Tuning a nanobody against Cas2

The target is Cas2 from Gammaproteobacteria, a CRISPR-associated protein of a family that helps microbes store fragments of foreign DNA. The site considered here combines helices, a short stretch of strand and neighbouring loops.

Target sequence, possibly one domain of the protein: MATYLVMYDLVKHKDYNRLIEQIKTYPKWARPLESVWIIVCDQSSAEVRDHLMKFIDADDKLLVVKSGNYGAWKGITTTVSDWMKNNL

Starting nanobody, 121 residues long: QVQLQESGGGLVQAGGSLRLSCAASRSNTSGFDLNWYRQPPGMQRELVATITSRGSTNYADSVKGRFTISRDRARNTVYLQMNSLKPEDTGVYYCNAERLSRDGLVADSYWGQGTQVTVSS

Predicted starting complex, target first:
Amino acid sequence: MATYLVMYDLVKHKDYNRLIEQIKTYPKWARPLESVWIIVCDQSSAEVRDHLMKFIDADDKLLVVKSGNYGAWKGITTTVSDWMKNNL
Amino acid sequence: QVQLQESGGGLVQAGGSLRLSCAASRSNTSGFDLNWYRQPPGMQRELVATITSRGSTNYADSVKGRFTISRDRARNTVYLQMNSLKPEDTGVYYCNAERLSRDGLVADSYWGQGTQVTVSS
Repeated sequence: MATYLVMYDLVKHKDYNRLIEQIKTYPKWARPLESVWIIVCDQSSAEVRDHLMKFIDADDKLLVVKSGNYGAWKGITTTVSDWMKNNL
Repeated sequence: QVQLQESGGGLVQAGGSLRLSCAASRSNTSGFDLNWYRQPPGMQRELVATITSRGSTNYADSVKGRFTISRDRARNTVYLQMNSLKPEDTGVYYCNAERLSRDGLVADSYWGQGTQVTVSS
């Protein structure tokens, strides 16, 4: 199991419910920011990218980065903060 | 923590029926939403049916009226009754238990290994 940050820039006003639905299929996830998710899974960063890129447009941007198991944040809800403390 | 095991898959002719079962162990699933997903050949996993921790049910449009999800809390088991099966229903069916936070911003999910359903014409 590894933890990944999944980050995106979506260029057009498009319904991205299908992207969000696919992110939610991972074993564990949190959504600390509107365009930033954190997931826990057995796949590689490239496999996660290949899966999720199918659900965005050609001019959208997607970044998947493995967690370094350490972070700091501000303005995040207690629920997501507790999750991040246990899962980064 | 929660372990899930599907059963009841197999080969069935179009128009037939199957009943899938998913037994949960090692933890009670009372507080979980229970889901069935399917993965058709060469496609991504898709949600088929949900039964929430409070008992509400929801279905994908493609299966509404043909499939029924139910749970037996005493046996810690969820079922999918699949009627009027079509070749398009072919795929691996996965049981899923999800504990979603109240604000909807975090979840833990547990998955079974899947059971193959093949609907022949």

Numbering runs sequentially along each chain and follows no antibody scheme. Nothing here is measured in a laboratory: the structures are computed, and each effect is judged from the predicted interface. Every candidate is made from, and compared with, the best design so far, called the parent. All replacements are in the nanobody, whose variable loops are CDR1, CDR2 and CDR3.

The starting nanobody has no reliable predicted position on Cas2, so its contacts cannot be assigned. What comes of changing serine 101 to asparagine, a larger polar residue, in CDR3?

Result: The candidate scores below the parent and is dropped. Its placement is still uncertain, so no contact explains the loss.

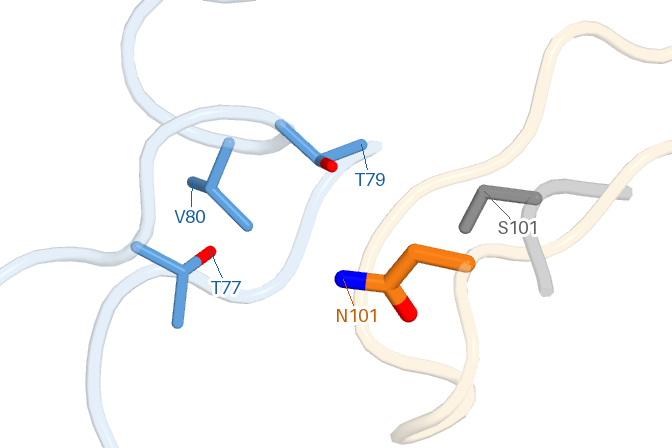
Serine 101 to asparagine, with the old side chain gray, the new one orange, and target residues Thr77, Thr79 and Val80 blue. Throughout, dashed lines are the polar contacts of just the one model drawn; a bond that most other predictions lack is treated as absent in the text.

Further along the same loop, how does trimming valine 106 to alanine fare?

Result: The two designs rank about level, and valine stays. With neither placed reliably, the tie says little about this side chain's value.

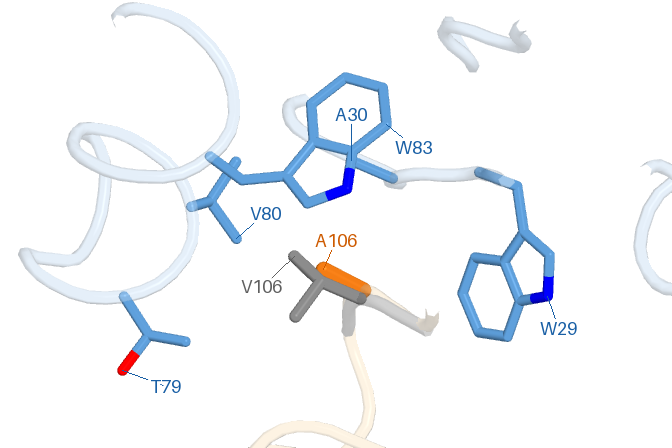
Valine 106 to alanine, with target Trp29, Ala30, Thr79, Val80 and Trp83.

What about valine 106 to proline, which restricts the backbone?

Result: Proline comes out behind in the prediction and is discarded. Binding geometry remains unresolved. Since alanine is tolerated, the cost may lie in proline's rigidity or its missing backbone NH.

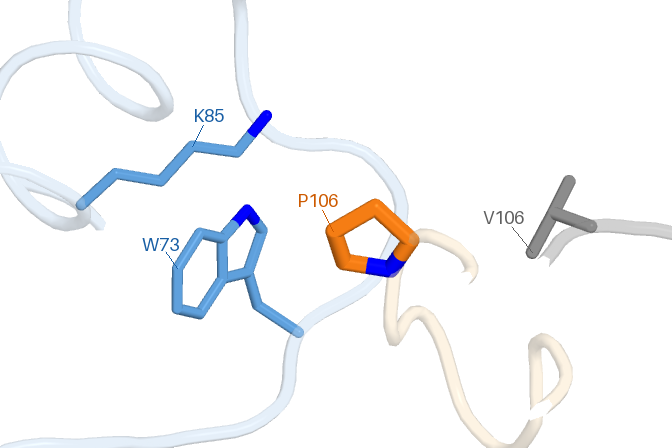
Valine 106 to proline, with the old binder laid onto the new pose beside target Trp73 and Lys85.

Does it matter if two polar CDR3 residues turn hydrophobic, glutamate 98 to valine and serine 109 to phenylalanine?

Result: The pair ranks lower and is not kept. There is no dependable model of the complex, and the two effects cannot be separated.

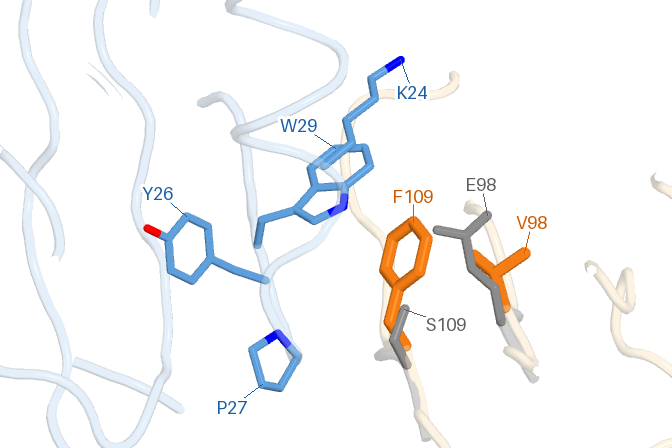
Glutamate 98 to valine and serine 109 to phenylalanine, with target Lys24, Tyr26, Pro27 and Trp29.

How does the loop respond to leucine 100 to proline, again with no known contacts to go on?

Result: The score hardly moves, and leucine remains. The nanobody still finds no definite position.

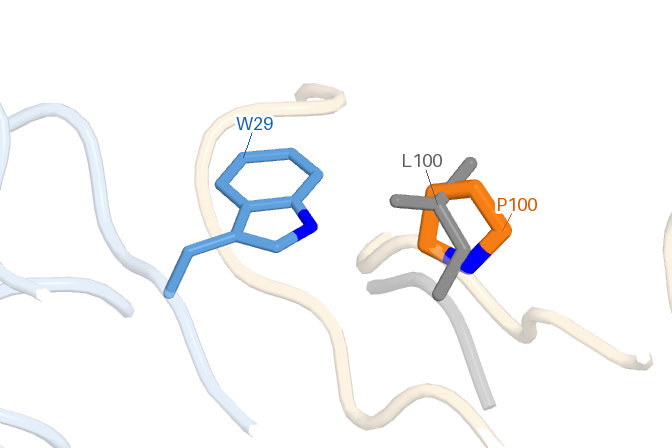
Leucine 100 to proline, with target Trp29.

What happens when a CDR3 charge is reversed, arginine 102 to aspartate?

Result: This candidate scores above the parent and takes its place. The complex now has a credible arrangement, yet Asp102 makes no lasting contact with Cas2. The benefit may be indirect, through loop shape or through less positive charge near a site bearing lysines and an arginine.

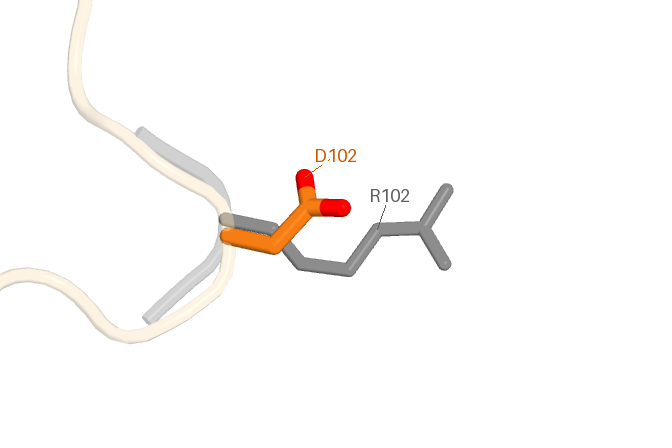
Arginine 102 to aspartate, with no target residue close enough to draw.

In this new parent, Ala107 of CDR3 rests against the target's Trp29, and their backbones share a hydrogen bond. What follows from changing alanine 107 to asparagine?

Result: The replacement is predicted to destabilize the complex and is dropped. The nanobody's placement becomes uncertain again. Perhaps a polar amide competes with the backbone pairing.

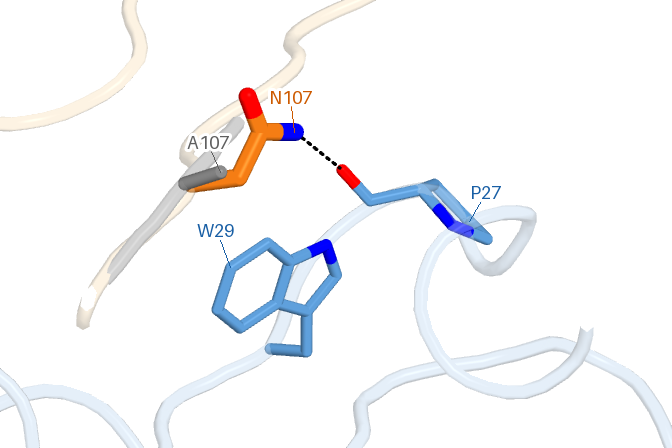
Alanine 107 to asparagine, with target Pro27 and Trp29.

At that same contact with the target's Trp29, what does the much bulkier alanine 107 to tryptophan do?

Result: It ties with the parent, which stays. Trp107 keeps both interactions with Trp29 and adds a hydrogen bond to the backbone of the target's Pro27. The nanobody shifts, bringing its Gln1 against target Asn86 and letting its Asp108 hydrogen-bond to target Trp83, while its framework residues Tyr37, Gln44 and Arg45 lose contacts. Gains and losses seem to cancel, and size alone is unlikely to explain the asparagine result.

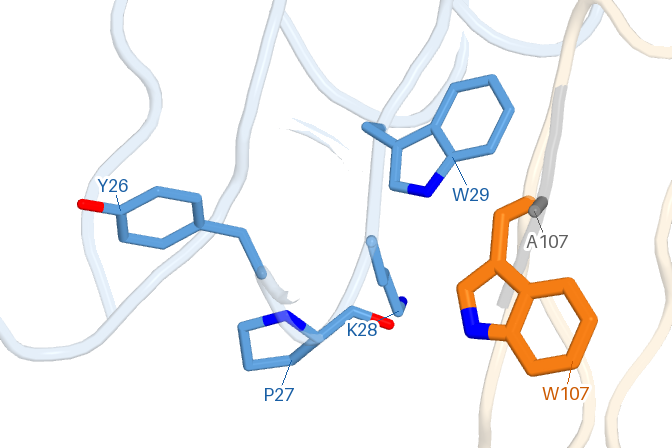
Alanine 107 to tryptophan, with target Tyr26, Pro27, Lys28 and Trp29.

In CDR3, Leu100 leans on the target's Trp29, and Asp103 grazes the target's Thr77 and Thr79. How do leucine 100 to isoleucine and aspartate 103 to asparagine fare together?

Result: The candidate falls far below the parent, loses its defined placement and is set aside. Branching nearer the backbone or removing a negative charge could be responsible, but neither is tested alone.

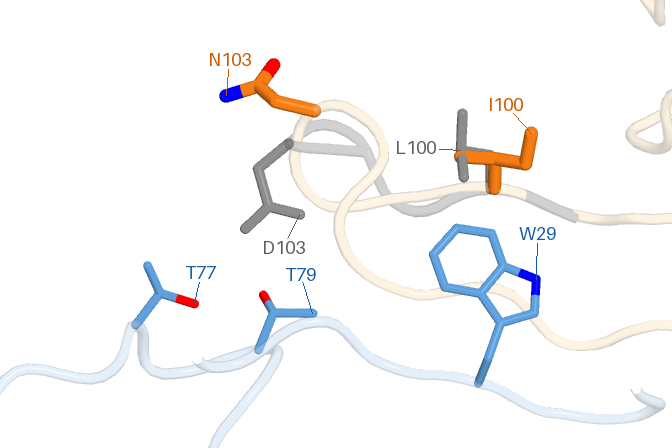
Leucine 100 to isoleucine and aspartate 103 to asparagine, with target Trp29, Thr77 and Thr79.

Gly104 of CDR3 only brushes the target's Trp29. What is the effect of glycine 104 to tryptophan?

Result: The design ranks much lower, with no trustworthy position on Cas2, so glycine stays. The loop may need a backbone turn that glycine makes easily, or may lack room for the rings.

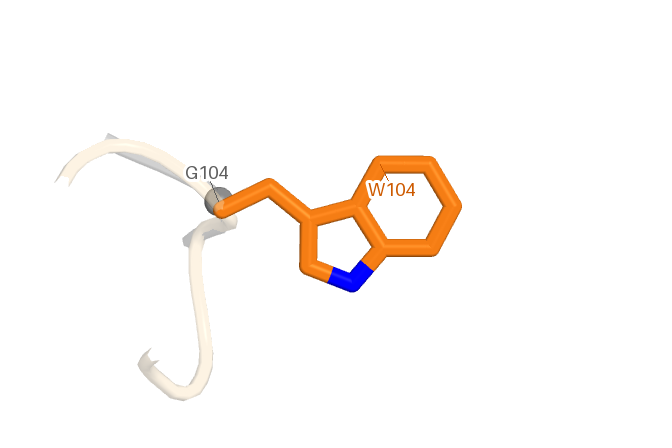
Glycine 104 to tryptophan, with no target residue close enough to draw.

Beside Ala107 and its pairing with the target's Trp29, the nanobody's Asp108 lies against the target's Lys28. What do alanine 107 to glycine and aspartate 108 to glutamate do in combination?

Result: They come out ahead in the prediction, and both are carried forward. Gly107 keeps only the backbone bond, while Glu108 lightly touches target Pro27, Lys28 and Trp29. The nanobody's Ser109 gains contact with target Thr25, though its Tyr37, Arg45 and Leu47 lose theirs. These contacts do not clearly explain the gain, and neither replacement can claim it alone.

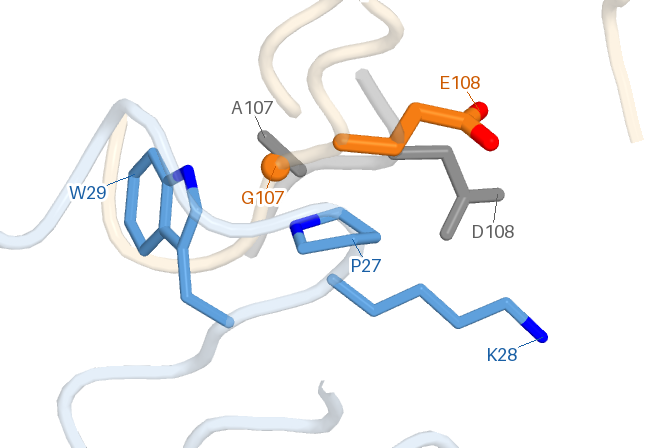
Alanine 107 to glycine and aspartate 108 to glutamate, with target Pro27, Lys28 and Trp29.

Arg54 in CDR2 has no consistent contact with Cas2. Does arginine 54 to aspartate make a difference?

Result: The ranking is essentially unchanged, and arginine is retained. Aspartate also stays clear of the target, so removing positive charge does not help everywhere.

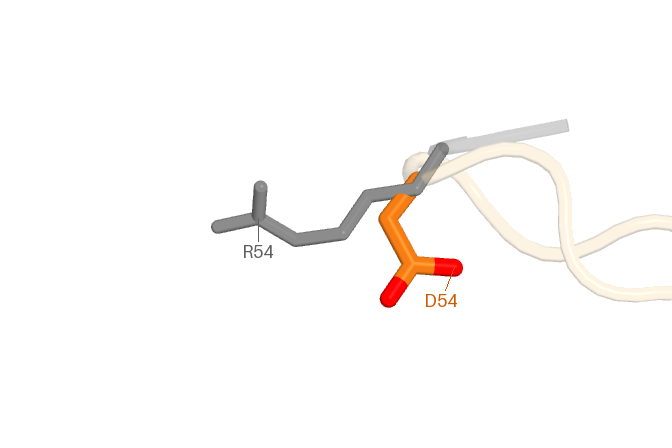
Arginine 54 to aspartate, with no target residue close enough to draw.

Glu98, near the start of CDR3, also makes no regular contact. How does glutamate 98 to leucine compare?

Result: Leucine is predicted to stabilize the complex greatly, and this becomes the parent. Leu98 settles against the target's Trp29, whose broad ring system probably suits a hydrocarbon better than a carboxylate. In the framework, Tyr37 returns to target Thr25, Arg45 regains its backbone hydrogen bond to target Gln22, and Gln44 meets target Lys54. The earlier valine here came with a second replacement in an unplaced parent, so it is no fair comparison.

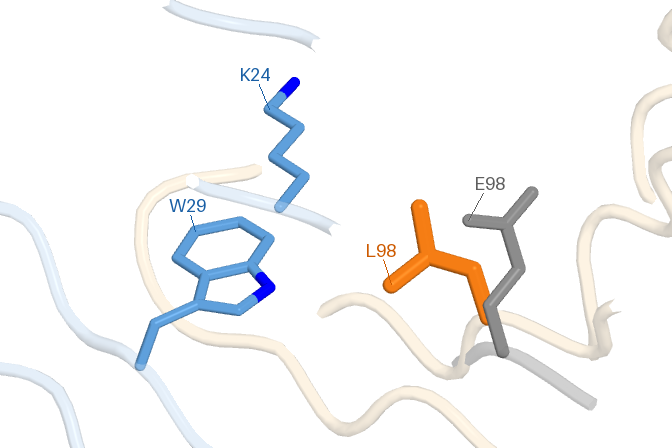
Glutamate 98 to leucine, with target Lys24 and Trp29.

Ser109 of CDR3 now hydrogen-bonds to the backbone of the target's Lys24 and pairs backbones with the target's Pro27. Where does serine 109 to tyrosine lead?

Result: It scores far below the parent and is dropped. Tyr109 keeps those bonds and presses against target Thr25 and Pro27, and the nanobody's Glu108 gains a salt bridge to target Lys28. However, framework Tyr37 loses target Thr25, and Gln44 loses target Lys54 and Phe55. The ring may prop the framework away, which would also fit the earlier loss involving phenylalanine here.

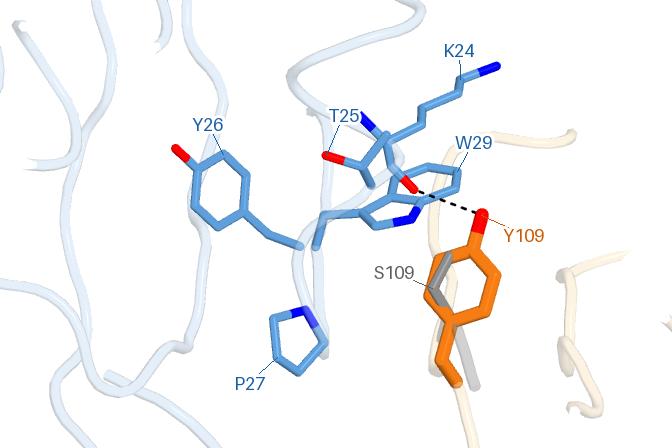
Serine 109 to tyrosine, with target Lys24, Thr25, Tyr26, Pro27 and Trp29.

Leu98 sits against the target's Trp29. What happens with leucine 98 to serine, small and uncharged?

Result: The candidate comes out far behind in the prediction, so leucine stays. Ser98 does not hold the Trp29 contact, and the framework contacts that arrived with leucine disappear. Leucine's advantage therefore seems to come from its hydrophobic surface, beyond simply removing glutamate's charge.

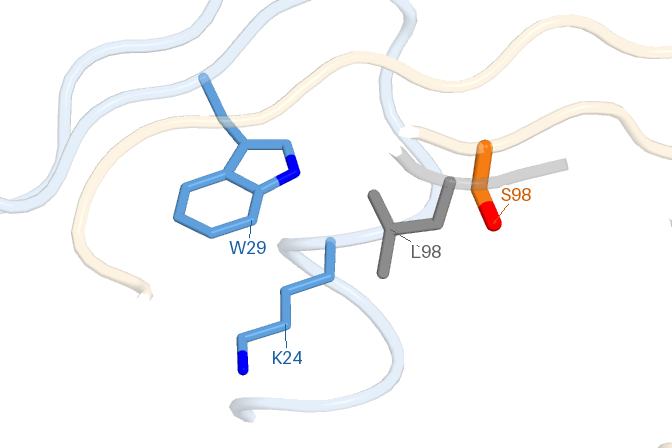
Leucine 98 to serine, with target Lys24 and Trp29.

Tyr110 ends CDR3 without a persistent target contact. Does removing its hydroxyl, tyrosine 110 to phenylalanine, matter?

Result: The candidate is level with the parent and is not adopted. Phenylalanine does not engage Cas2 either.

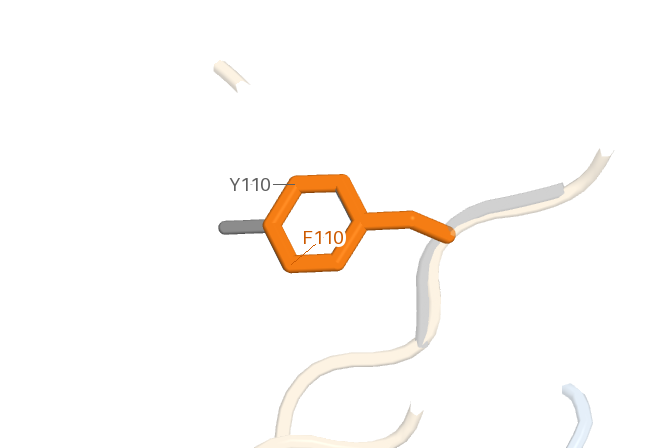
Tyrosine 110 to phenylalanine, with no target residue close enough to draw.

In CDR1, Asn28 lies off the interface. What about asparagine 28 to serine?

Result: There is no appreciable change in score, and the parent stands. Serine likewise forms no stable contact.

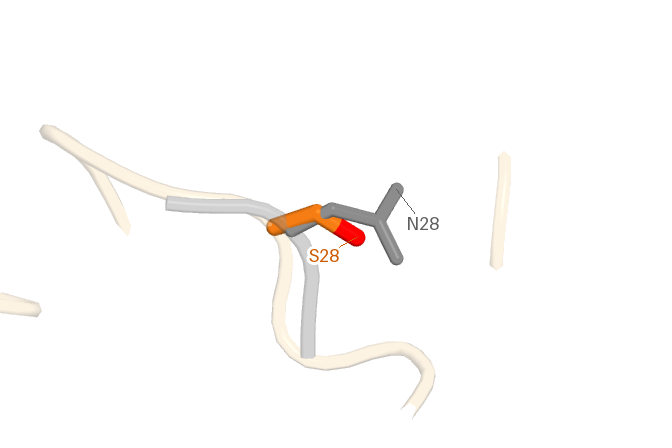
Asparagine 28 to serine, with no target residue close enough to draw.

How do arginine 54 to aspartate and tyrosine 110 to phenylalanine, both at non-contacting positions, behave together?

Result: The combination ranks about even with the parent and is left out. Both residues remain away from Cas2, as they do singly.

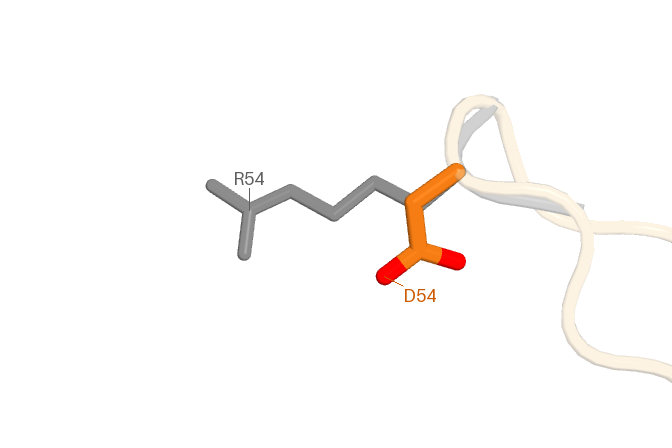
Arginine 54 to aspartate, with no target residue close enough to draw.

The best design overall carries glutamate 98 to leucine, arginine 102 to aspartate, alanine 107 to glycine and aspartate 108 to glutamate. It ranks far above the start, and its interface is predicted with confidence.

Final sequence: QVQLQESGGGLVQAGGSLRLSCAASRSNTSGFDLNWYRQPPGMQRELVATITSRGSTNYADSVKGRFTISRDRARNTVYLQMNSLKPEDTGVYYCNALRLSDDGLVGESYWGQGTQVTVSS

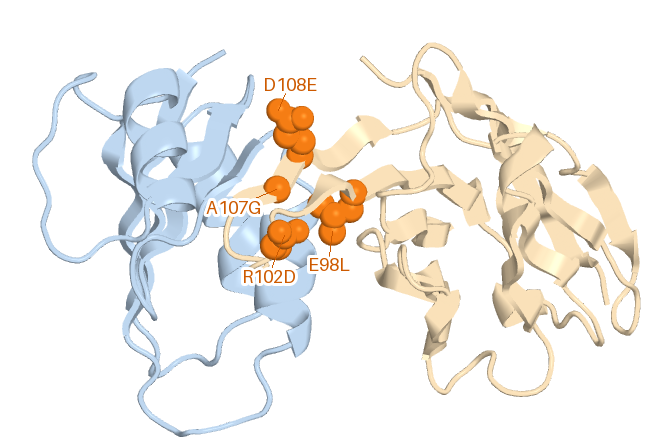
The whole final complex, with the target pale blue, the binder pale orange and the side chains that differ from the start as orange spheres.

Against this target, the predictions favor a CDR3 that runs along the Cas2 backbone, with binder Leu105, Gly107 and Ser109 hydrogen-bonding to target Arg31, Trp29 and Pro27 respectively. They favor hydrophobic cover for target Trp29, most clearly from leucine at binder position 98, with Leu100 alongside. Binder Leu105 also meets target Val80, and Val106 lies against target Ala30, Thr79, Val80 and Trp83, though neither is varied once the complex is well defined. Aspartate is preferred to arginine at binder position 102, and Gly107 with Glu108 is favored as a pair.

The framework carries the rest of the modelled interface: Tyr37 and Trp111 at target Thr25, Gln44 at target Lys54 and Phe55, Arg45 at target Gln22, and Leu47 at target Glu21. A small serine at binder position 109 appears to leave room for this. In the binder, the predictions disfavor an aromatic ring at 104 or 109, glutamate or serine at 98, asparagine at 107, and Ile100 combined with Asn103. New local contacts are worth weighing against whatever they displace elsewhere.